User: The target is an SRPBCC family protein from Paenibacillus.

Target sequence: MNISISIDIAAPKEMVFESYIRDSYVMEWSEFVVEYKFKEEEDRECIKRGVTYTRAEEYLGRFVDIQSEIMEYEPNRRVTVKGACEDWEVWTNFQLEQHEPGVMRVTLTHTREVVALWDRISSLVTRWVLRKQLKQELTRLKAFVERRYQNSLKPPEVPEPVEQAESGED

Starting nanobody, numbered sequentially: QVQLQESGGGLVQAGGSLRLSCAASGSTFANLRVGWYRQAPGKQREFVAISSNGRGWVAGSVKGRFTISRDNAKNTVYLQMNSLEPEDTAVYYCNVKSGLFRYWGQGTQVTVSA

Modelled complex:
Amino acid sequence: MNISISIDIAAPKEMVFESYIRDSYVMEWSEFVVEYKFKEEEDRECIKRGVTYTRAEEYLGRFVDIQSEIMEYEPNRRVTVKGACEDWEVWTNFQLEQHEPGVMRVTLTHTREVVALWDRISSLVTRWVLRKQLKQELTRLKAFVERRYQNSLKPPEVPEPVEQAESGED
Amino acid sequence: QVQLQESGGGLVQAGGSLRLSCAASGSTFANLRVGWYRQAPGKQREFVAISSNGRGWVAGSVKGRFTISRDNAKNTVYLQMNSLEPEDTAVYYCNVKSGLFRYWGQGTQVTVSA
């Protein structure tokens, strides 16, 4: 089964790619992702082919650990992740292309092996549901990245008399 | 637009209990996913518990000791922490996802002394 969804994001390619690959950002925009657990914490900051991690996801009160491995990695262009749990394996390809000046096109492709005839009969419903969920996740990524980009265009806050007063951060 | 306020943190001896509260204003928690996370000094923020769709789930490291519950009438989510250990010392944050964005509270300090 192969599902491919595209969306356009008005932001620089580096900002789009970083928002997809860094777990601290993914936890902000994703509906499903709860945490990434790396065996070696240094890998969190140095993503490359061969890095493995566990991606914990939650949906409707169900919690699943997805064993993940980076299979392909081209900075600011594409990444492919193999995800597996007990009974299934899925390959996720993220591709980033310039669509128009200032607009990046993200294409997310899920590839899952259909192993049995009964899986083929039920896969049309599963495909339709999964396509909707992926589209919603890409919409969340878009909203997050475009907000980050617009905020980066604001002038830095000028330190004025307010610098003598503590903010509410204490 | 959702505002969150955590409370119930403090100093407690090992083996003790605390109950954290997360209250929302500006929106209701009904049908929203609410989570508890914690961050110890020098460590990454880690998952603790989640309440979603009438169900609760806790991280394996706190299973059997921590329980998450929700009171929709008070628009509040609770984290009951029992059998506390010094390793549970951290700032505890709640969050909620509303619309396209995730909102975090300011956190409450929990300190567990030996």

Expert: All structures and binding effects described here are computed predictions, not laboratory measurements.

User: Would you expect N53A, W57F and R102F together to loosen this binder's hold on the target?

Expert: No, the predicted hold is about the same, so the starting design remains the reference. Ala53 and Phe57 preserve contact with the target's Leu60 and Phe63. Phe102 gives up arginine's hydrogen bonds to the target backbone at Met27 and Ser30 and leans against Glu28, which the binder's Trp104 no longer reaches. Gains and losses may cancel.

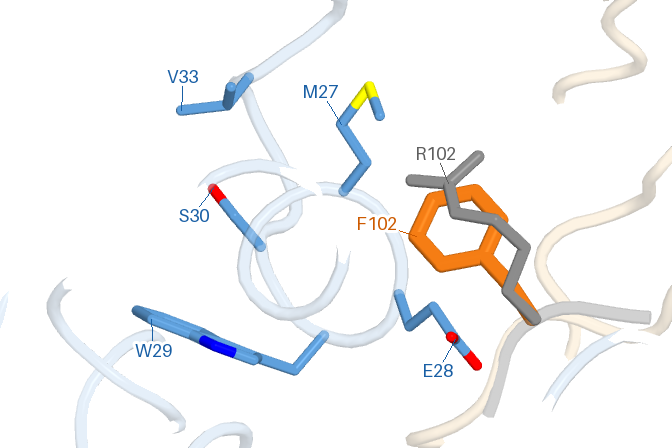
R102F near target Met27, Glu28 and Ser30, with the old side chain gray, the new one orange and target residues blue. Only one of the repeated predictions is pictured each time, with dashes for its possible hydrogen bonds; the text goes by what most predictions agree on, which may be fewer bonds.

User: How's binding affected by F101A?

Expert: Negatively, in the prediction. Phe101 in CDR3 rests against the target's Ala143 and Arg147, and with alanine the binder cannot be placed reliably. The ring may help anchor the loop in this design.

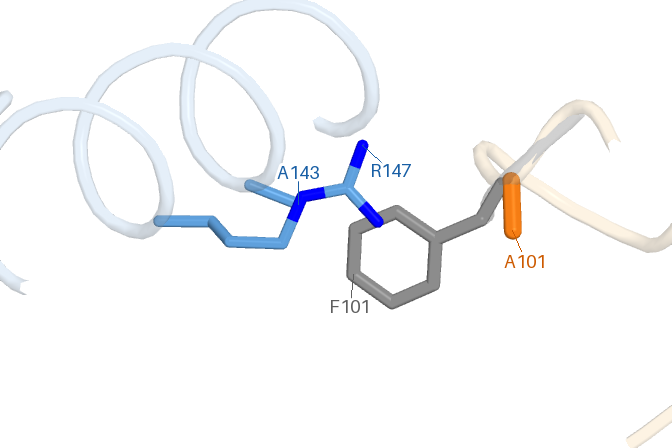
F101A overlaid on the earlier pose, beside target Ala143 and Arg147.

User: Does combining I50T, F101I and R102M improve binding, or is it a liability?

Expert: It's a predicted liability. The mutations alter Ile50's contact with the target's Glu58, remove the ring beside Ala143 and Arg147, and take away Arg102's hydrogen-bonding group. No dependable binding arrangement emerges, and the blame can't be divided among them.

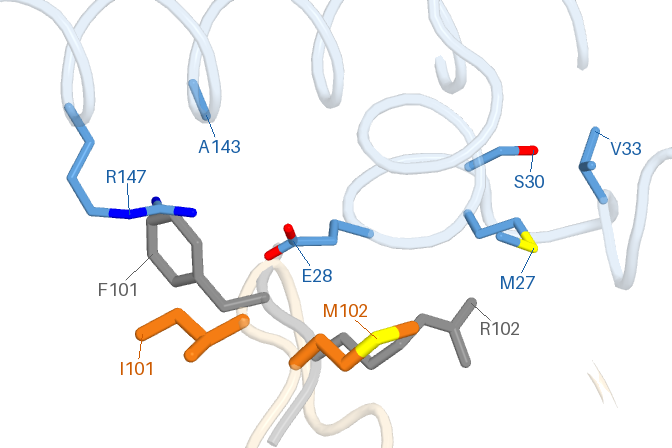
R102M and F101I with target Met27, Ser30, Ala143 and Arg147.

User: Which better describes the S52T variant: a stronger binder than the reference, or a weaker one?

Expert: Neither; it is predicted to bind about equally. Ser52 in CDR2 hydrogen-bonds to the target's Glu58, whereas threonine only grazes it, and the binder's Asn53 loses contact with Leu60. Those interactions appear dispensable here, but nothing is gained, so the reference stays.

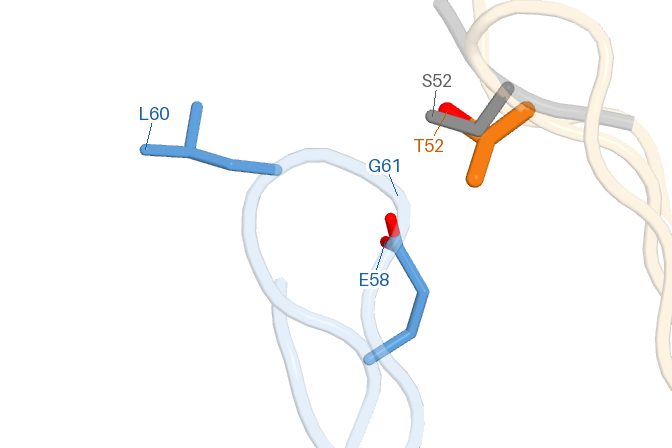
S52T beside target Glu58, Leu60 and Gly61.

User: Does the variant with L100E and F101A enhance binding to the target?

Expert: No, it sharply reduces predicted binding, leaving no trustworthy pose. Leu100 only brushes the target's Thr139, Arg140 and Ala143. Since the pair does worse than F101A alone, glutamate probably adds a penalty, despite the nearby arginine.

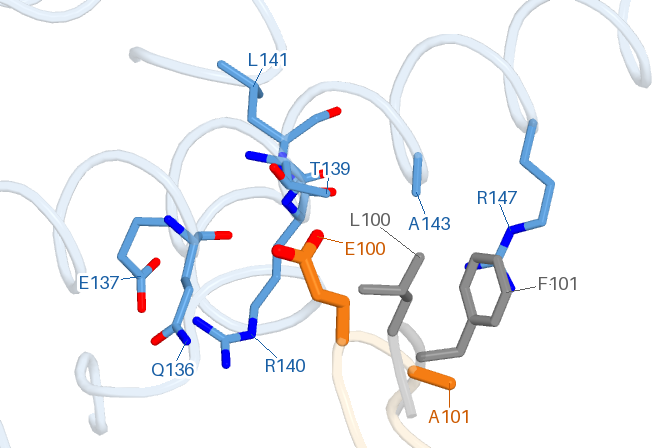
L100E and F101A overlaid on the earlier pose, near target Thr139, Arg140, Ala143 and Arg147.

User: Explain what W57Y does to binding.

Expert: It leaves predicted binding essentially unchanged and isn't kept. Like tryptophan, tyrosine sits against the target's Phe63, but it also reaches Val34 and Ala56 and hydrogen-bonds to Glu35 and Lys37. The binder's Tyr37 loses its hydrogen bond to the target's Val34 backbone, which may offset the additions.

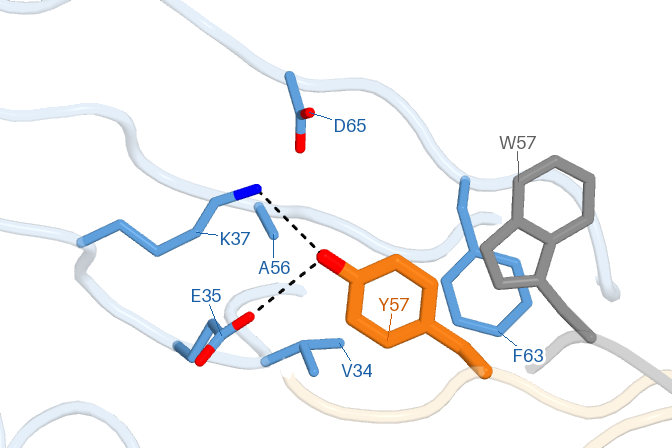
W57Y among target Val34, Glu35, Lys37, Ala56 and Phe63.

User: Would you expect I50M, S52N and L100R to loosen the hold?

Expert: Yes, the modelled hold loosens greatly, and the binder's placement becomes uncertain. Ile50 and Ser52 both meet the target's Glu58, where longer side chains may fit poorly, while Arg100 would bring positive charge near the target's Arg140. Any of these could contribute.

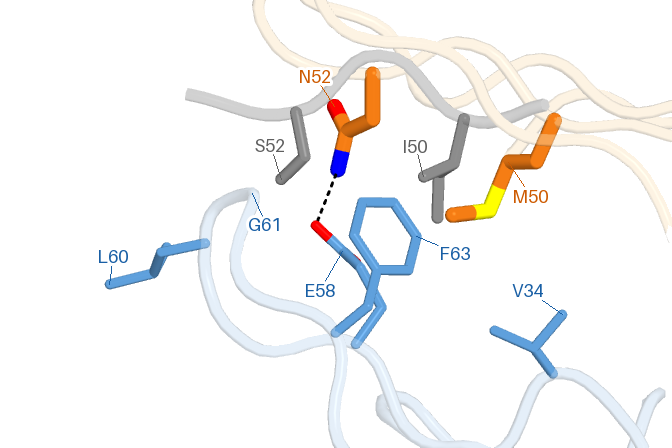
I50M and S52N near target Val34, Glu58 and Phe63.

User: How's binding affected by R33Y with F101L?

Expert: Very negatively, according to the prediction, which finds no reliable pose. Arg33 in CDR1 forms a salt bridge with the target's Glu58 and a hydrogen bond to the Glu31 backbone. Tyrosine replaces it with a bulky neutral ring just as CDR3 loses Phe101, so the effects can't be separated.

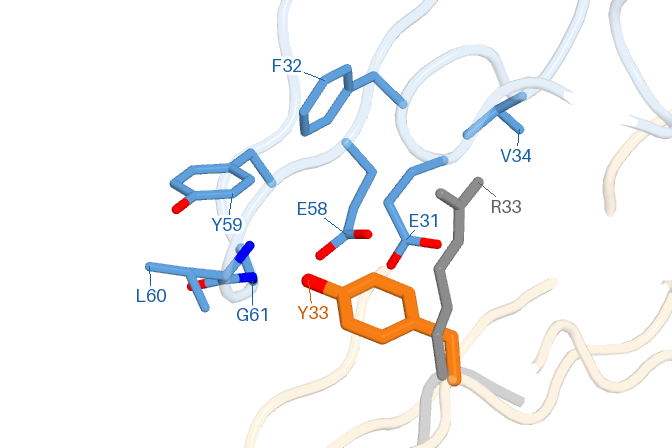
R33Y overlaid on the earlier pose, near target Glu31 and Glu58.

User: Does R33E improve binding, or is it a liability?

Expert: It's a severe predicted liability, with no convincing bound arrangement. Glutamate puts negative charge where arginine paired with the target's Glu58, and Glu31 is also close. Repulsion is a likely explanation.

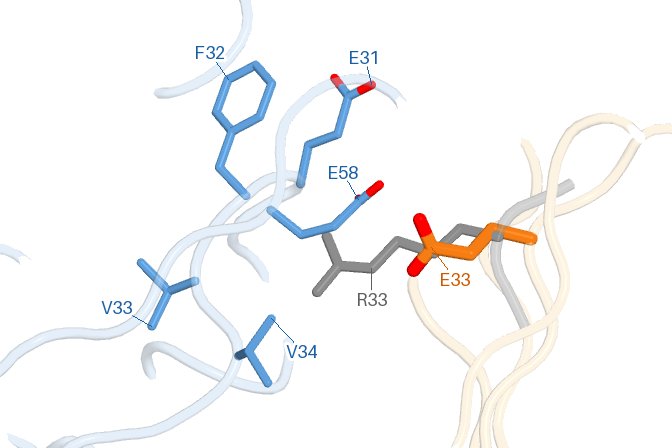
R33E beside target Glu31, Val33 and Glu58.

User: Is the variant with F101L alone a stronger binder than the reference, or a weaker one?

Expert: A much weaker one, as predicted, and its position on the target is unresolved. Leucine is hydrophobic but may not reproduce the flat ring's fit against the target's Ala143 and Arg147. This could suffice to explain the result with R33Y, though the contacts don't show why leucine fares worse than alanine.

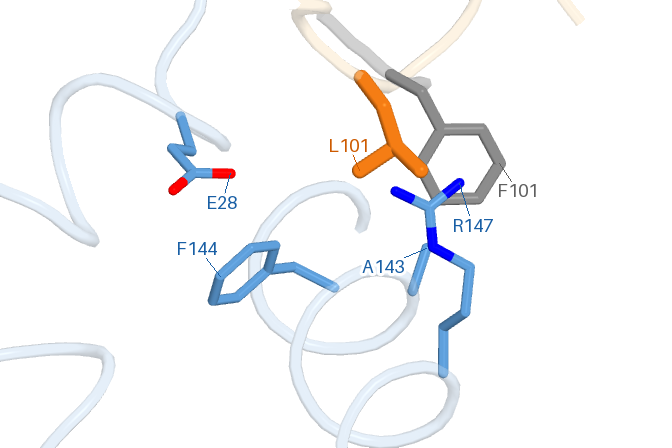
F101L near target Ala143, Phe144 and Arg147.

User: Does the variant with R55N, W57R and F101D enhance binding?

Expert: Yes, it enhances predicted binding and becomes the reference. In CDR2, Asn55 adds a hydrogen bond to the backbone of the target's Gly61, which arginine merely touched. Arg57 retains contact with Phe63 and forms a salt bridge with Asp65, despite the like charge of nearby Lys37.

Asp101 makes no lasting target contact, so Phe101 is dispensable in this combination. The CDR2 gains may compensate for it, but no mutation can be credited individually.

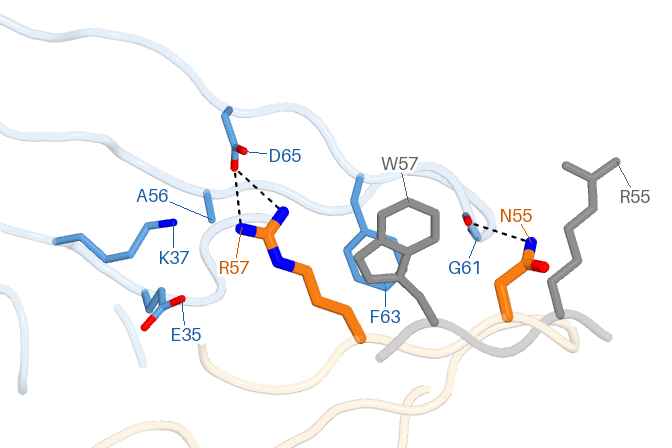
W57R and R55N with target Lys37, Gly61, Phe63 and Asp65.

User: Explain what A59W does to binding.

Expert: It impairs predicted binding. Ala59 hardly reaches the target's Glu35, while tryptophan presses against Val34, Glu35 and Ala56. The binder shifts, losing hydrogen bonds from its Gln44 to the target's Glu45 and from its Lys97 to the Met27 backbone. Even with new CDR3 contacts, the added bulk seems to push it into a poorer fit.

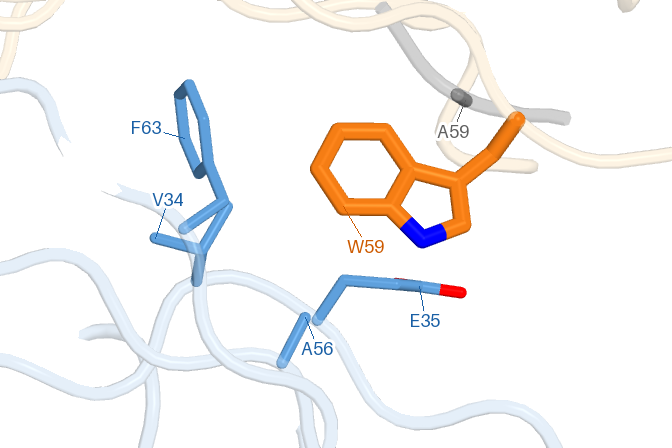
A59W beside target Val34, Glu35 and Ala56.

User: Would you expect S52Y, N55E and R57Q to loosen the hold?

Expert: Yes, the predicted hold is far looser, with no credible pose. The mutations replace the binder's links to the target's Glu58, Gly61 and Asp65 all at once. Tyrosine may crowd the site, glutamate's side chain cannot donate a hydrogen bond, and glutamine cannot form a salt bridge. Their individual costs are unknown.

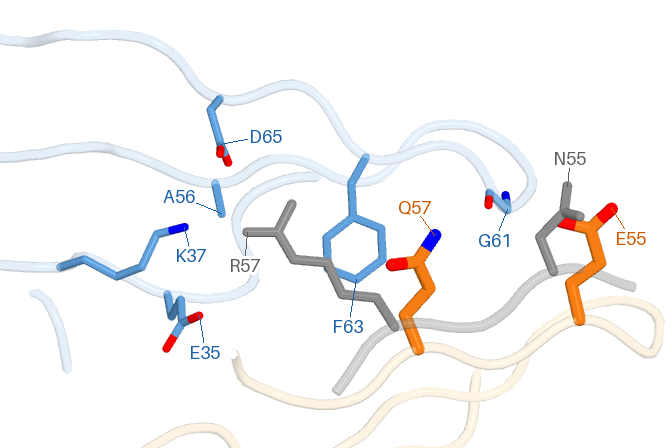
R57Q and N55E near target Glu35, Gly61, Phe63 and Asp65.

User: How's binding affected by R33P with G56T?

Expert: Positively, in the model, making this the new reference. Pro33 lies against the target's Glu58 without arginine's salt bridge or its hydrogen bond to Glu31. Thr56, like glycine, only skims Phe63. The binder's Tyr37 recovers its hydrogen bond to the Val34 backbone, and CDR3 contacts rearrange.

Both mutations restrict backbone motion and might steady the loops, though neither is tested alone. Positive charge at position 33 appears unnecessary here, which suggests that R33E suffers from more than a missing salt bridge.

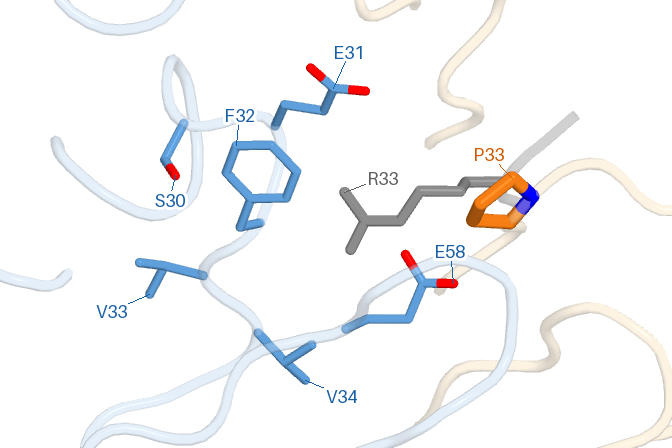
R33P among target Glu31, Val33, Val34 and Glu58.

User: Does combining I50Y, S52E and T56F improve binding, or is it a liability?

Expert: It's a major predicted liability. Tyr50 keeps isoleucine's contacts with the target's Val34 and Phe63 and adds a hydrogen bond to Glu58, while Phe56 stays peripheral. Glu52 contacts Gly61 but replaces serine's hydrogen bond to Glu58 with a close approach of like charges. That repulsion is a plausible cause, although it isn't isolated.

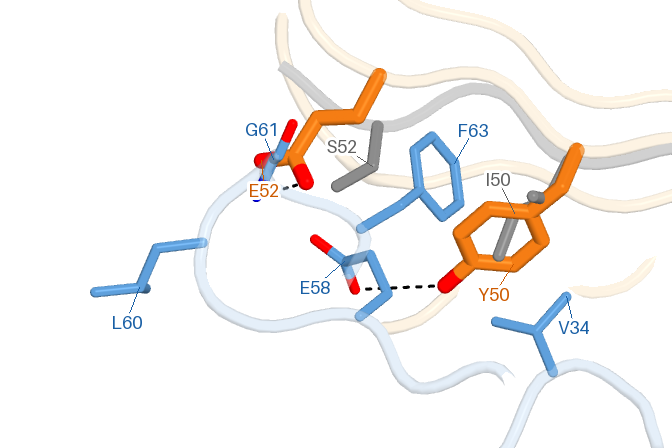
I50Y and S52E with target Val34, Glu58, Gly61 and Phe63.

User: Is the variant with I50T, R57H and L100Y a stronger binder than the reference, or a weaker one?

Expert: A far weaker one, by prediction. Thr50 still touches the target's Phe63 but loses Val34, as does the binder's Tyr37. Arg57 in the reference forms salt bridges with Glu35 and Asp65, whereas histidine only hydrogen-bonds to Glu35 and touches Phe63. Tyr100's extra contact with the target's Arg140 apparently can't make up for these losses.

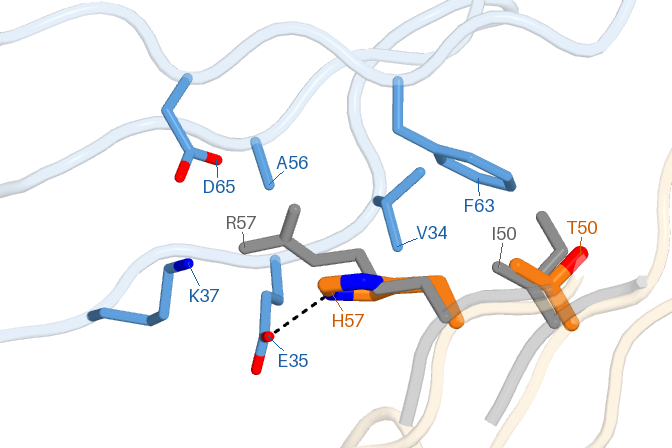
R57H and I50T near target Val34, Glu35, Phe63 and Asp65.

User: Does the R102V variant enhance binding?

Expert: Yes, it enhances predicted binding and becomes the reference. Valine gives up arginine's hydrogen bonds to the target backbone at Met27 and Ser30 and only lightly touches Glu28 through Glu31. However, the binder's Gly99 backbone gains a hydrogen bond to Glu31, and its Trp104 gains one to the Glu28 backbone. The compact side chain may let its neighbors settle closer.

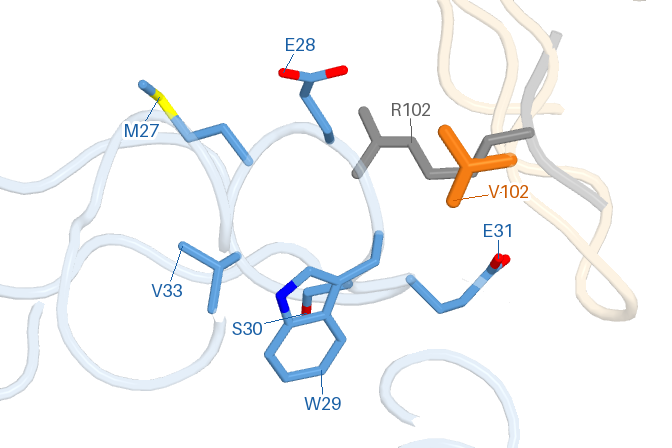
R102V beside target Met27, Glu28, Ser30 and Glu31.

User: Which design is best overall?

Expert: The one carrying R33P, R55N, G56T, W57R, F101D and R102V. It is predicted to bind far better than the start, with a confidently modelled interface.

Final sequence: QVQLQESGGGLVQAGGSLRLSCAASGSTFANLPVGWYRQAPGKQREFVAISSNGNTRVAGSVKGRFTISRDNAKNTVYLQMNSLEPEDTAVYYCNVKSGLDVYWGQGTQVTVSA

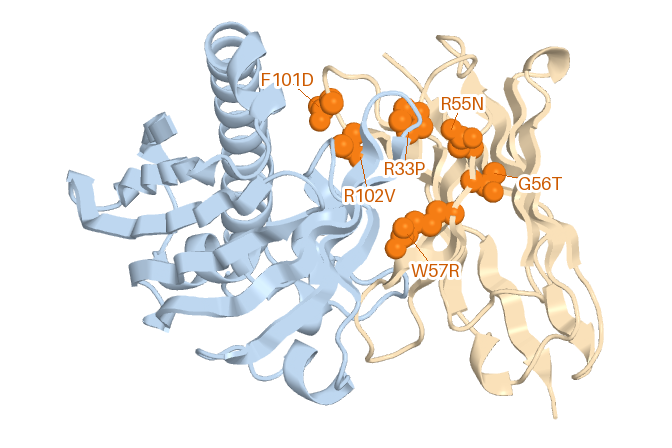
The final complex, with the target pale blue, the binder pale orange and side chains that differ from the start as orange spheres.

User: What does this target want from a binder?

Expert: The predictions favor a CDR2 matched to the target's acidic and hydrophobic strand surface. That means hydrophobic Ile50 against Val34 and Phe63, a small side chain at 52 beside Glu58, and Asn55 hydrogen-bonding to the Gly61 backbone. At 57 they favor arginine reaching Glu35 and Asp65, although aromatic residues are tolerated in the starting design. Neutral Pro33 also suits the spot beside Glu58. Support for several of these choices comes only from combined mutations.

The framework shares the interface: the binder's Tyr37 and Phe47 meet the target's Val34, Gln44 bonds to Ser24 and Glu45, and Arg45 and Trp104 engage Glu28. In CDR3, the predictions favor compact valine at 102, with Lys97 and the Gly99 backbone contacting the target's Glu31.

They disfavor negative charge near the target's Glu58, at binder position 33 and probably 52, and tryptophan's bulk at 59. They also disfavor replacing Phe101 on its own in the starting design; its loss is tolerated only alongside the CDR2 mutations R55N and W57R.